# A nanobody against a Bacteroidota 2Fe-2S protein

The target was a 2Fe-2S iron-sulfur cluster binding domain-containing protein from Bacteroidota.

Target sequence: MKSEEVVKDAVVTIIIDDDEFEYVHHDIKENIVDAAQEEDIDAPFSCMSGVCSSCRAKLLEGKVVMDQTHSLTEEEIEEGFILTCQARPAAKKIVISFDEL

Starting nanobody, numbered sequentially rather than by an antibody scheme: QVQLVESGGGVVQPGRSLRLSCAASGSDFPLGHEGWYRQAPGKQRELVASIIIRRGTTNYADSVKGRFTISRDNSKNTMYLQMNSLKPEDTAVYYCYAVFIDRDDDGDIEIAMYWGQGTQVTVSS

Modelled complex:
């Protein structure tokens, strides 16, 4: 069951332009981008329509669950790219990077 | 639960070779890609080599090109890093990693990145 795999209070590290930002992901129903915004982390996103890949990041540690991956190719998924606007933590520690384009 | 076990590290003289192994256990999920990072004291962790499993595509850091070769034995679920012409600058803890992808019946995708515990490689006279 999907909700059983999502982890409450995951510690999420976001790497943007070589800077690291850390927050605790309290709400298991929230995606990473929305949760980061609530913590005043200015993560890149412009995917208002859900069809672009501006929320794309690379998973460097941990596990996430995603509902939709339409703007990722199969090759990108195999390389560890995620859509942070569709992703929720599934491990207690998550590291993602927006610098791995 | 997936476990990655590195082996093959050690202390060697400059110019010698080592082969690192990374055996994956506890997993039957589709493997997307895997590789090696290293971290020397006081330095940032850096990617050394990677391989995309389906395509066989390899990537190497410029500092190891021509000296290191990544390969995989799919029948043993084991990845190797052949390190030739070792230099003192190669001294580091080497970590293998693997990215796994699992799709459930609802169409959700779970992506997981696992790390080994690290194996020390020391190149000194």
């Amino acid at each position: 069951m999907k909700s059983e795999e999502v982890v409450k209070d995951a510690v999420v590290t976001i790497i943007i332009d070589d800077d690291e930002f850390e927050y605790v992901h309290h709400d298991i129903k929230e995606n990473i981008v929305d949760a980061a915004q609530e913590e005043d982390i200015d993560a890149p996103f412009s995917c208002m329509s859900g069809v672009c890949s501006s929320c794309r990041a690379k998973l460097l540690e941990g596990k996430v669950v995603m509902d939709q991956t339409h703007s990722l190719t199969e090759e990108e998924i195999e390389e560890g790219f995620i859509l942070t606007c569709q992703a929720r933590p599934a491990a207690k520690k998550i590291v993602i990077s927006f610098d791995e384009l | 639960q997936v476990q990655l076990v590195e082996s093959g590290g050690g202390v060697v003289q400059p110019g010698r070779s080592l082969r690192l192994s990374c055996a994956a256990s506890g997993s039957d999920f589709p493997l997307g890609h895997e590789g090696w990072y290293r971290q020397a004291p006081g330095k940032q962790r850096e990617l050394v080599a990677s391989i995309i499993i389906r395509r066989g595509t390899t990537n190497y850091a410029d500092s190891v090109k021509g000296r290191f070769t990544i390969s995989r034995d799919n029948s043993k679920n084991t990845m190797y890093l052949q390190m030739n012409s070792l230099k003192p600058e190669d001294t580091a803890v080497y970590y293998c990693y693997a990215v796994f992808i699992d799709r459930d019946d609802d169409g959700d995708i779970e992506i997981a990145m696992y790390w080994g515990q690290g194996t020390q490689v020391t190149v000194s006279s």

Binding was never measured; every structure and outcome here is a computed prediction.

## CDR2 and the acidic helix

The first design made the substitutions I52Y and R54H, and its predicted hold on the target was neither tighter nor looser. In the binder's CDR2, Ile52 had rested against target Glu79, and the larger tyrosine reached Glu78 as well. Binder Arg54 had formed a salt bridge with Glu78, which the shorter, mostly uncharged histidine only grazed. A gain may have offset a loss, or neither mattered much. The starting sequence remained the template, meaning the best design so far, on which the next was built.

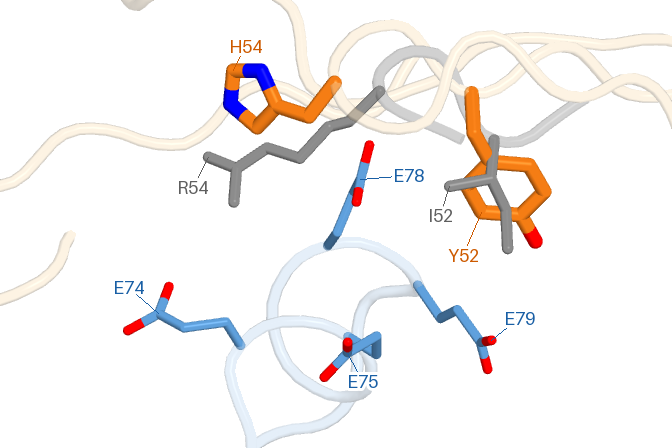
I52Y and R54H beside target Glu75, Glu78 and Glu79, with old side chains in gray, new ones in orange and target residues in blue. Here and below, any dashes link polar atoms that lie close in one sampled model; the text goes by what most predictions agree on, which may be fewer bonds.

## Along CDR3

When V99I and D106F were applied, predicted binding went up. Binder Val99 had only brushed target Glu78 and Gly80, whereas isoleucine, one carbon larger, settled against Glu79 and Gly80 at the end of the helix. Binder Asp106 had made a faint contact with target Lys2, and phenylalanine found no lasting partner. Better filling at position 99 was the more visible explanation, although neither substitution was tested alone. Both entered the template.

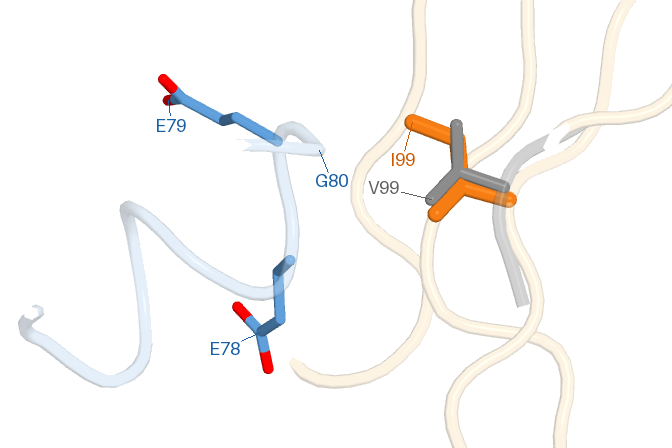
V99I beside target Glu78, Glu79 and Gly80.

For I52L, I99T and D108N, the predicted outcome was a loss of affinity. Leucine at binder position 52 kept the template's contact with target Glu78. The smaller, polar Thr99 gave up the close fit against target Glu79 and Gly80. Asn108 removed a negative charge near target Asp67, but lost the aspartate's contact with target Ser3, and binder Phe29 came away from target Lys63. Lost packing may have outweighed any relief of repulsion, and the template was kept.

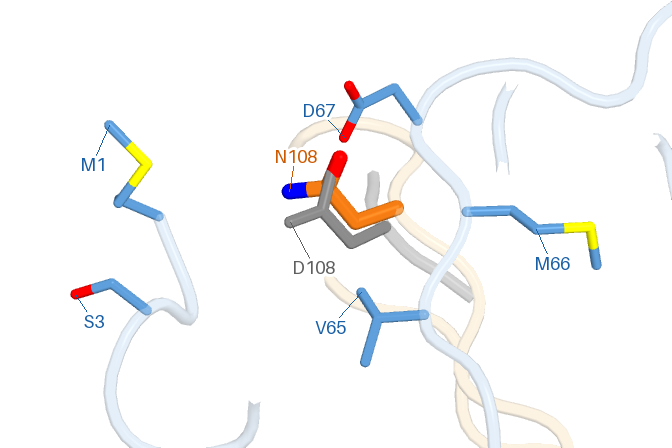
D108N with target Ser3, Val65, Met66 and Asp67.

With F29P, I99F and I109P in place, the binder was expected to bind far worse. In the template, binder Phe29 touched target Lys63, Ile99 lay against the helix end, and Ile109 shared a backbone hydrogen bond with target Met66. The new complex could not be modelled reliably, so its contacts were unknown. Proline lacks an amide hydrogen and could have disrupted the pairing at 109, but the other substitutions may also have contributed. None was retained.

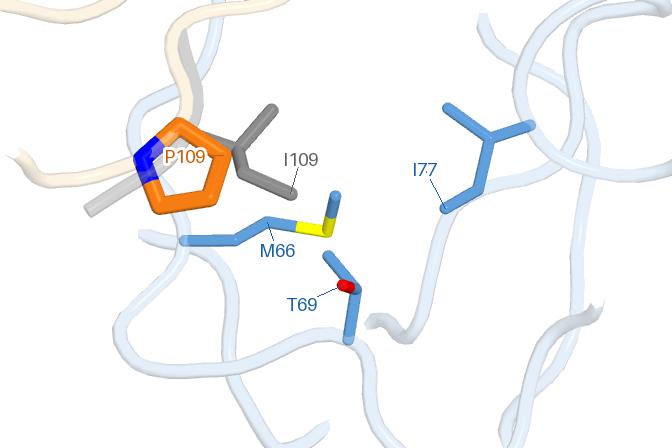
I109P with target Met66, Thr69 and Ile77.

Against the target, the design with I101V and D104N was predicted to perform worse than the template. Binder Ile101 had spanned target Ile77 and Glu78, while the shorter valine reached only Ile77. Asn104 lost the aspartate's slight contacts with target Lys2 and Ser3, and binder Ile111 shifted from target Gly80 to Met66. Reduced coverage of the helix was a plausible cause, though the lost charge could not be excluded. The design was set aside.

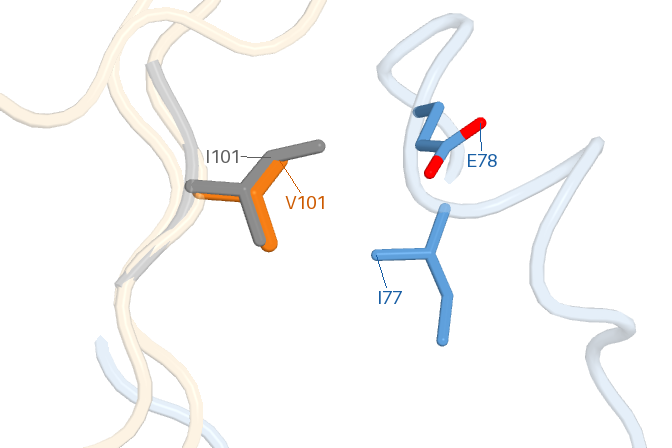
I101V beside target Ile77 and Glu78.

## The target strand and its neighbours

As a variant of the template, the design with G32A and M113L was a stronger predicted binder. Binder position 32, in CDR1, had no stable target contact before or after. Leu113 kept methionine's backbone hydrogen bond with target Gly62 and its packing against Leu59 and Leu60, but no longer reached Glu61. Elsewhere, binder Asp108 and Glu110 engaged target Lys2, while Phe29 loosened from target Lys63. Alanine restricts the backbone more than glycine, and leucine is less flexible than methionine, so either might have lowered the cost of adopting the bound shape. Both were carried forward.

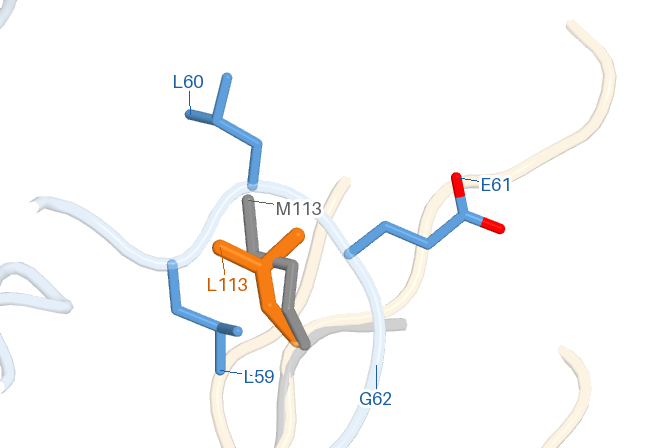
M113L with target Leu59, Leu60, Glu61 and Gly62.

The next substitutions were I52F and I109V, and the modelled hold on the target became looser. Binder Val109 preserved the backbone bond to target Met66 and the contact with Thr69. Binder Phe52 touched target Glu79 as well as Glu78, but binder His33 lost its hydrogen bond to the Glu78 backbone. That rearrangement may have been costly, although tyrosine's earlier neutral result argued against a general ban on rings at 52. The template stood.

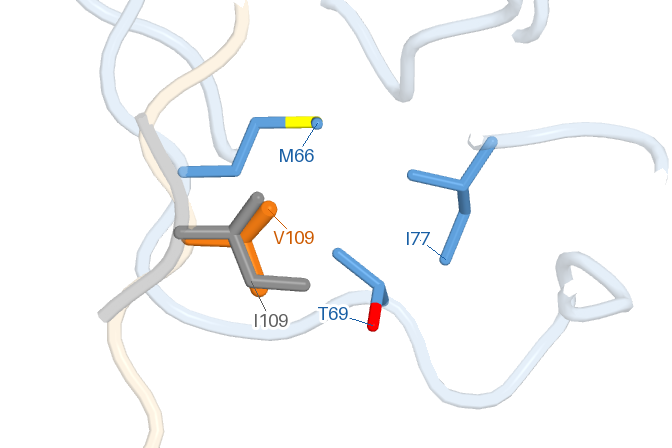
I109V with target Met66, Thr69 and Ile77.

When A112P and L113K were introduced, predicted binding fell sharply. Binder Ala112 had touched target Lys63, and Leu113 had covered target Leu59 and Leu60 while pairing with the Gly62 backbone. No trustworthy arrangement of the new complex emerged. Proline might have distorted the paired segment, and a charged lysine would be a poor partner for two leucines, but these effects could not be separated. Both substitutions were dropped.

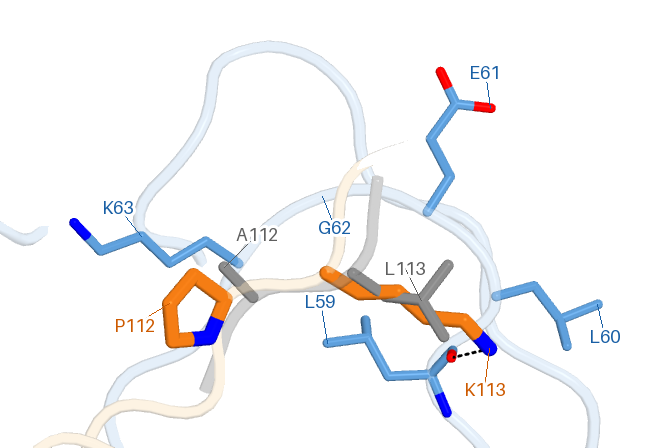
L113K and A112P along target Leu59 to Lys63.

For R55Y and I111P, the prediction was a large loss of affinity. Tyrosine at binder position 55 still touched target Glu75 but could not replace arginine's salt bridge. Binder Ile111 had nestled among target Leu59, Gly80 and Ile82; proline contacted Leu59, Val64 and Met66, with a backbone hydrogen bond to Val64 still present. Binder contacts with target Lys2 also disappeared. Either the lost charge pairing or the altered hydrophobic fit could have been responsible, and the template was unchanged.

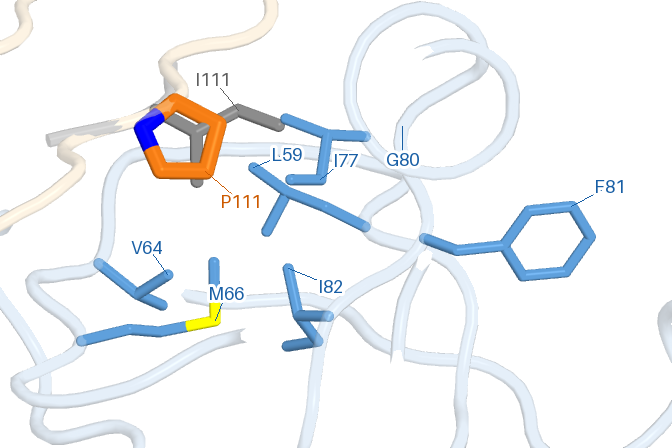
I111P among target Leu59, Val64, Met66, Gly80 and Ile82.

Carrying D102E and I109W, the binder was expected to bind much worse. Its Trp109 kept the backbone bond to target Met66 and added a hydrogen bond to Thr69 and packing against Ile77. However, binder Glu102 lost the salt bridge that aspartate had made with target Lys2, and binder Asp108 and Glu110 also let go of that lysine. The longer acid or the bulky ring may have displaced the loop, so that a local gain came at a wider cost. Neither was kept.

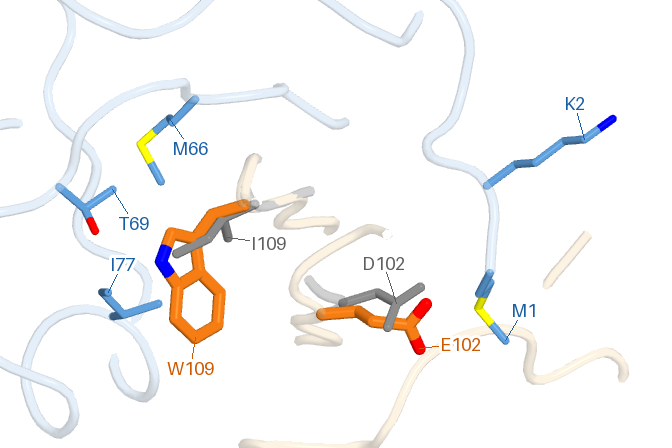
I109W and D102E with target Lys2, Met66, Thr69 and Ile77.

The design with D108Y and I111V performed on a par with the template in the prediction. Binder Tyr108 removed the like-charge encounter with target Asp67 and spread over Lys2, Ser3 and Val65. Binder Val111 held the backbone bond to target Val64 but lost isoleucine's packing against Leu59, Gly80 and Ile82. The two effects may have cancelled, and the template stayed as it was.

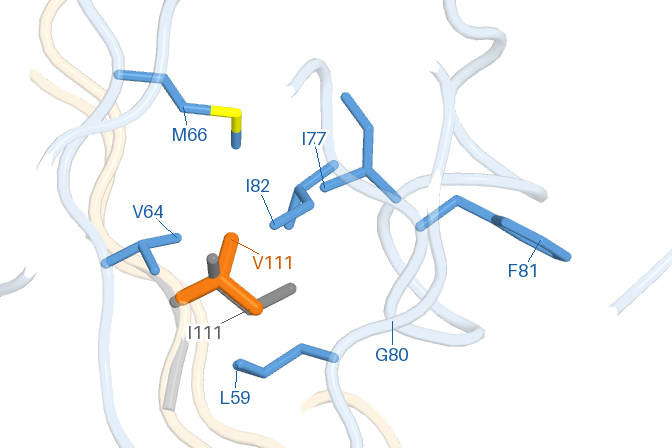
I111V with target Leu59, Val64, Gly80 and Ile82.

Pairing I111V with I52T instead gave a far weaker predicted binder than the template. Binder Thr52 lost contact with target Glu78, Val111 kept only target Leu59 and the Val64 backbone bond, and CDR3 lost contacts with target Lys2. Since both designs carried Val111, the difference lay in adding Thr52, omitting Tyr108, or both. Trimming two hydrophobic side chains without compensation may have been too costly, and this design was discarded.

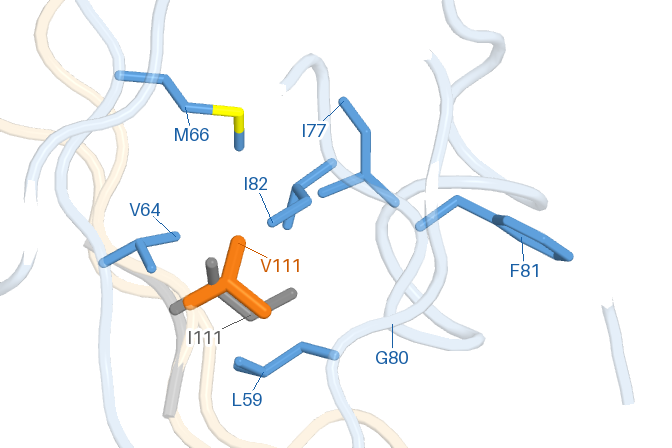
I111V, in the design containing I52T, with target Leu59, Val64, Gly80 and Ile82.

## Around the target's amino terminus and Lys63

The substitutions F29Y, I109V and E110L tightened the predicted hold on the target. Binder Phe29 had only skimmed target Lys63, whereas tyrosine, with its added hydroxyl, lay against it and hydrogen-bonded to both Lys63 and Glu5. Binder Glu110 had formed salt bridges with target Lys2 and Lys63 but also sat near the negative Glu5. Leucine gave up both the attraction and the repulsion, stayed against those residues and added target Val65; the carbon stems of lysine and glutamate can serve as hydrophobic surface.

Binder Val109 made the same contacts as isoleucine and had already appeared in a weaker design. Positions 29 and 110 were therefore the likelier contributors, though neither was isolated. All three substitutions joined the template.

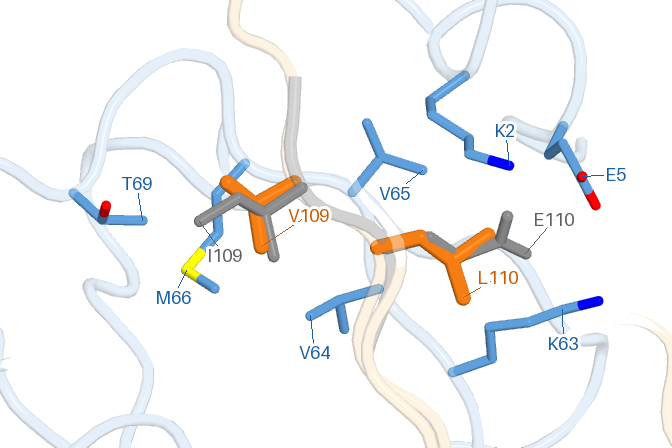
E110L and I109V with target Lys2, Glu5, Lys63, Val65, Met66 and Thr69.

When Y29F, R55Y and F106D were applied, computed binding dropped steeply. Without the hydroxyl, binder residue 29 lost its hold on target Glu5 and Lys63. Binder Tyr55 exchanged the salt bridge to target Glu75 for glancing contacts along the helix, and Asp106 scarcely reached target Met1, where phenylalanine had by now been resting. Each substitution weakened a different patch, so no single cause could be assigned. The template was retained.

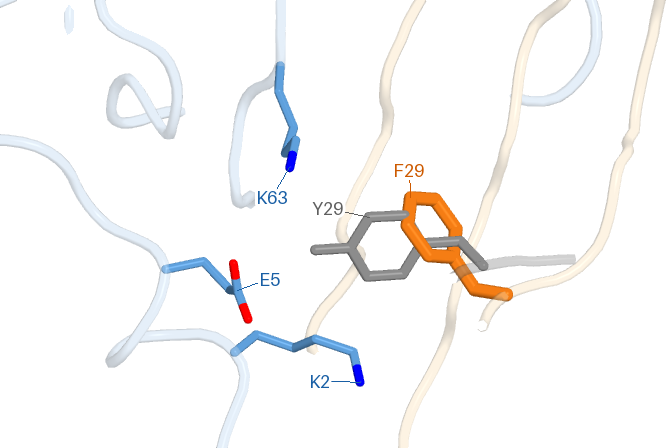
Y29F with target Lys2, Glu5 and Lys63.

## The helix face and the charged rim

For I52A and I101L, the predicted outcome was essentially no change in affinity. Binder Leu101 covered target Ile77 and Glu78 as isoleucine had. Ala52 no longer reached Glu78, although binder Ala32 and His33 now packed there. Hydrogen bonds from His33 to the Glu78 backbone and from binder Tyr29 to target Lys63 were lost, suggesting that neither was indispensable. This also made the His33 bond an incomplete explanation for the earlier I52F design. The template was not replaced.

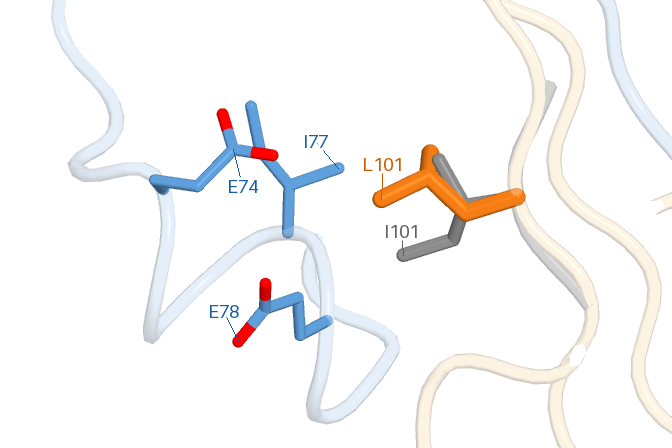
I101L beside target Glu74, Ile77 and Glu78.

With Y29K, R103D and D108N in place, the binder was predicted to bind far worse. Its Lys29 kept none of tyrosine's contacts with target Glu5 and Lys63. Reversing the charge at binder position 103 removed the salt bridge to target Glu74. Binder Asn108 still touched target Val65, but it, Asp102 and Asp104 all lost interactions with target Lys2. These combined losses probably outweighed any reduced repulsion from target Asp67, and the design went no further.

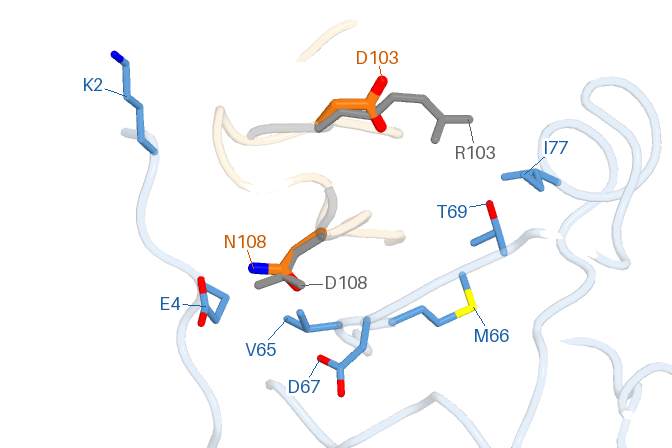
D108N and R103D with target Lys2, Val65, Asp67 and Ile77.

The design with Y29L, D108L and A112D performed much worse than the template in the model. Binder Leu108 lay against target Lys2, Ser3 and Asp67, and Asp112 gained a salt bridge with target Lys63. However, binder Leu29 lost tyrosine's hydrogen bonds and packing, and binder positions 108 and 110 both left target Val65. An exposed salt bridge often gains little over contact with water, and this one apparently did not repay the losses. None of these substitutions was adopted.

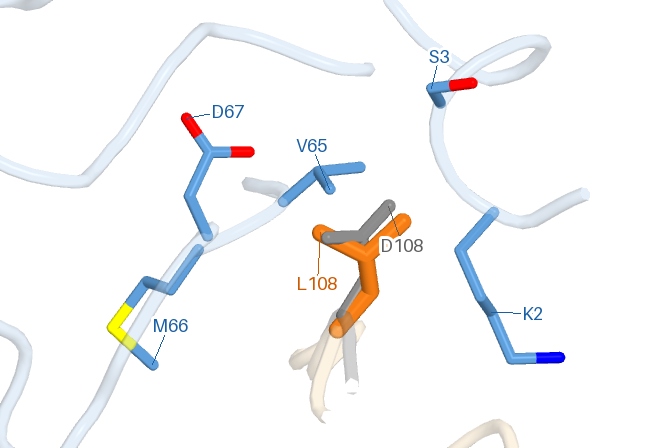
D108L with target Lys2, Ser3, Val65 and Asp67.

## Between strand and helix

As a variant of the template, the design with I99V, I111Y and L113V was a far weaker predicted binder. Binder Tyr111 kept isoleucine's contacts, added target Met66 and Ile77, and hydrogen-bonded to the Ile77 and Gly80 backbones. Binder Val113 stayed paired with target Gly62 and touched Leu59, Leu60 and Glu61, while Val99 had no lasting contact. Elsewhere, binder Tyr29 lost target Lys63 and binder Ile101 lost target Glu78. The large ring may have shifted the binder, but the local contacts did not explain so large a decline. The template was kept.

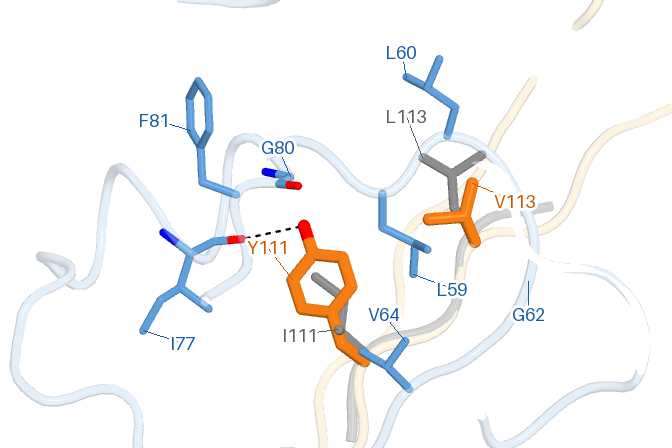
I111Y and L113V with target Leu59, Leu60, Gly62, Val64, Ile77 and Gly80.

## The whole interface

The best design overall carried F29Y, G32A, V99I, D106F, I109V, E110L and M113L. It was predicted to bind far better than the starting nanobody, and its interface was modelled with confidence.

Final sequence: QVQLVESGGGVVQPGRSLRLSCAASGSDYPLAHEGWYRQAPGKQRELVASIIIRRGTTNYADSVKGRFTISRDNSKNTMYLQMNSLKPEDTAVYYCYAIFIDRDDFGDVLIALYWGQGTQVTVSS

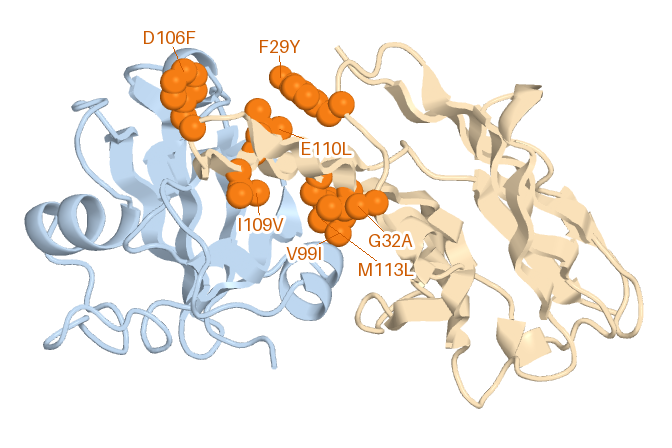
The final complex, with the target in pale blue, the binder in pale orange and side chains that differ from the start as orange spheres.

The predictions favored a CDR3 that ran along the target's strand, with binder positions 109, 111 and 113 bonded to the backbones of target Met66, Val64 and Gly62. Moderate aliphatic side chains suited this stretch: valine or isoleucine at 109, leucine at 110 and 113, isoleucine at 111 and a small alanine at 112.

At the acidic helix, they favored binder Ile99 and isoleucine or leucine at 101, with Arg55 and Arg103 pairing with target Glu75 and Glu74. Binder position 52 showed no simple size preference, and nothing tried there improved on the designs with isoleucine. Near the target's amino terminus, they favored binder Tyr29 reaching target Glu5 and Lys63, Asp102 holding target Lys2, and Phe106 beside target Met1.

Because substitutions always came in groups, the warnings apply most firmly to the combinations tried. The predictions disfavored prolines in the paired segment, lysine at 113, large aromatics at 109 or 111, and replacement of binder Tyr29, Arg55 or Arg103. They favored keeping the strand, helix and amino terminus engaged together over adding contacts at any one of them.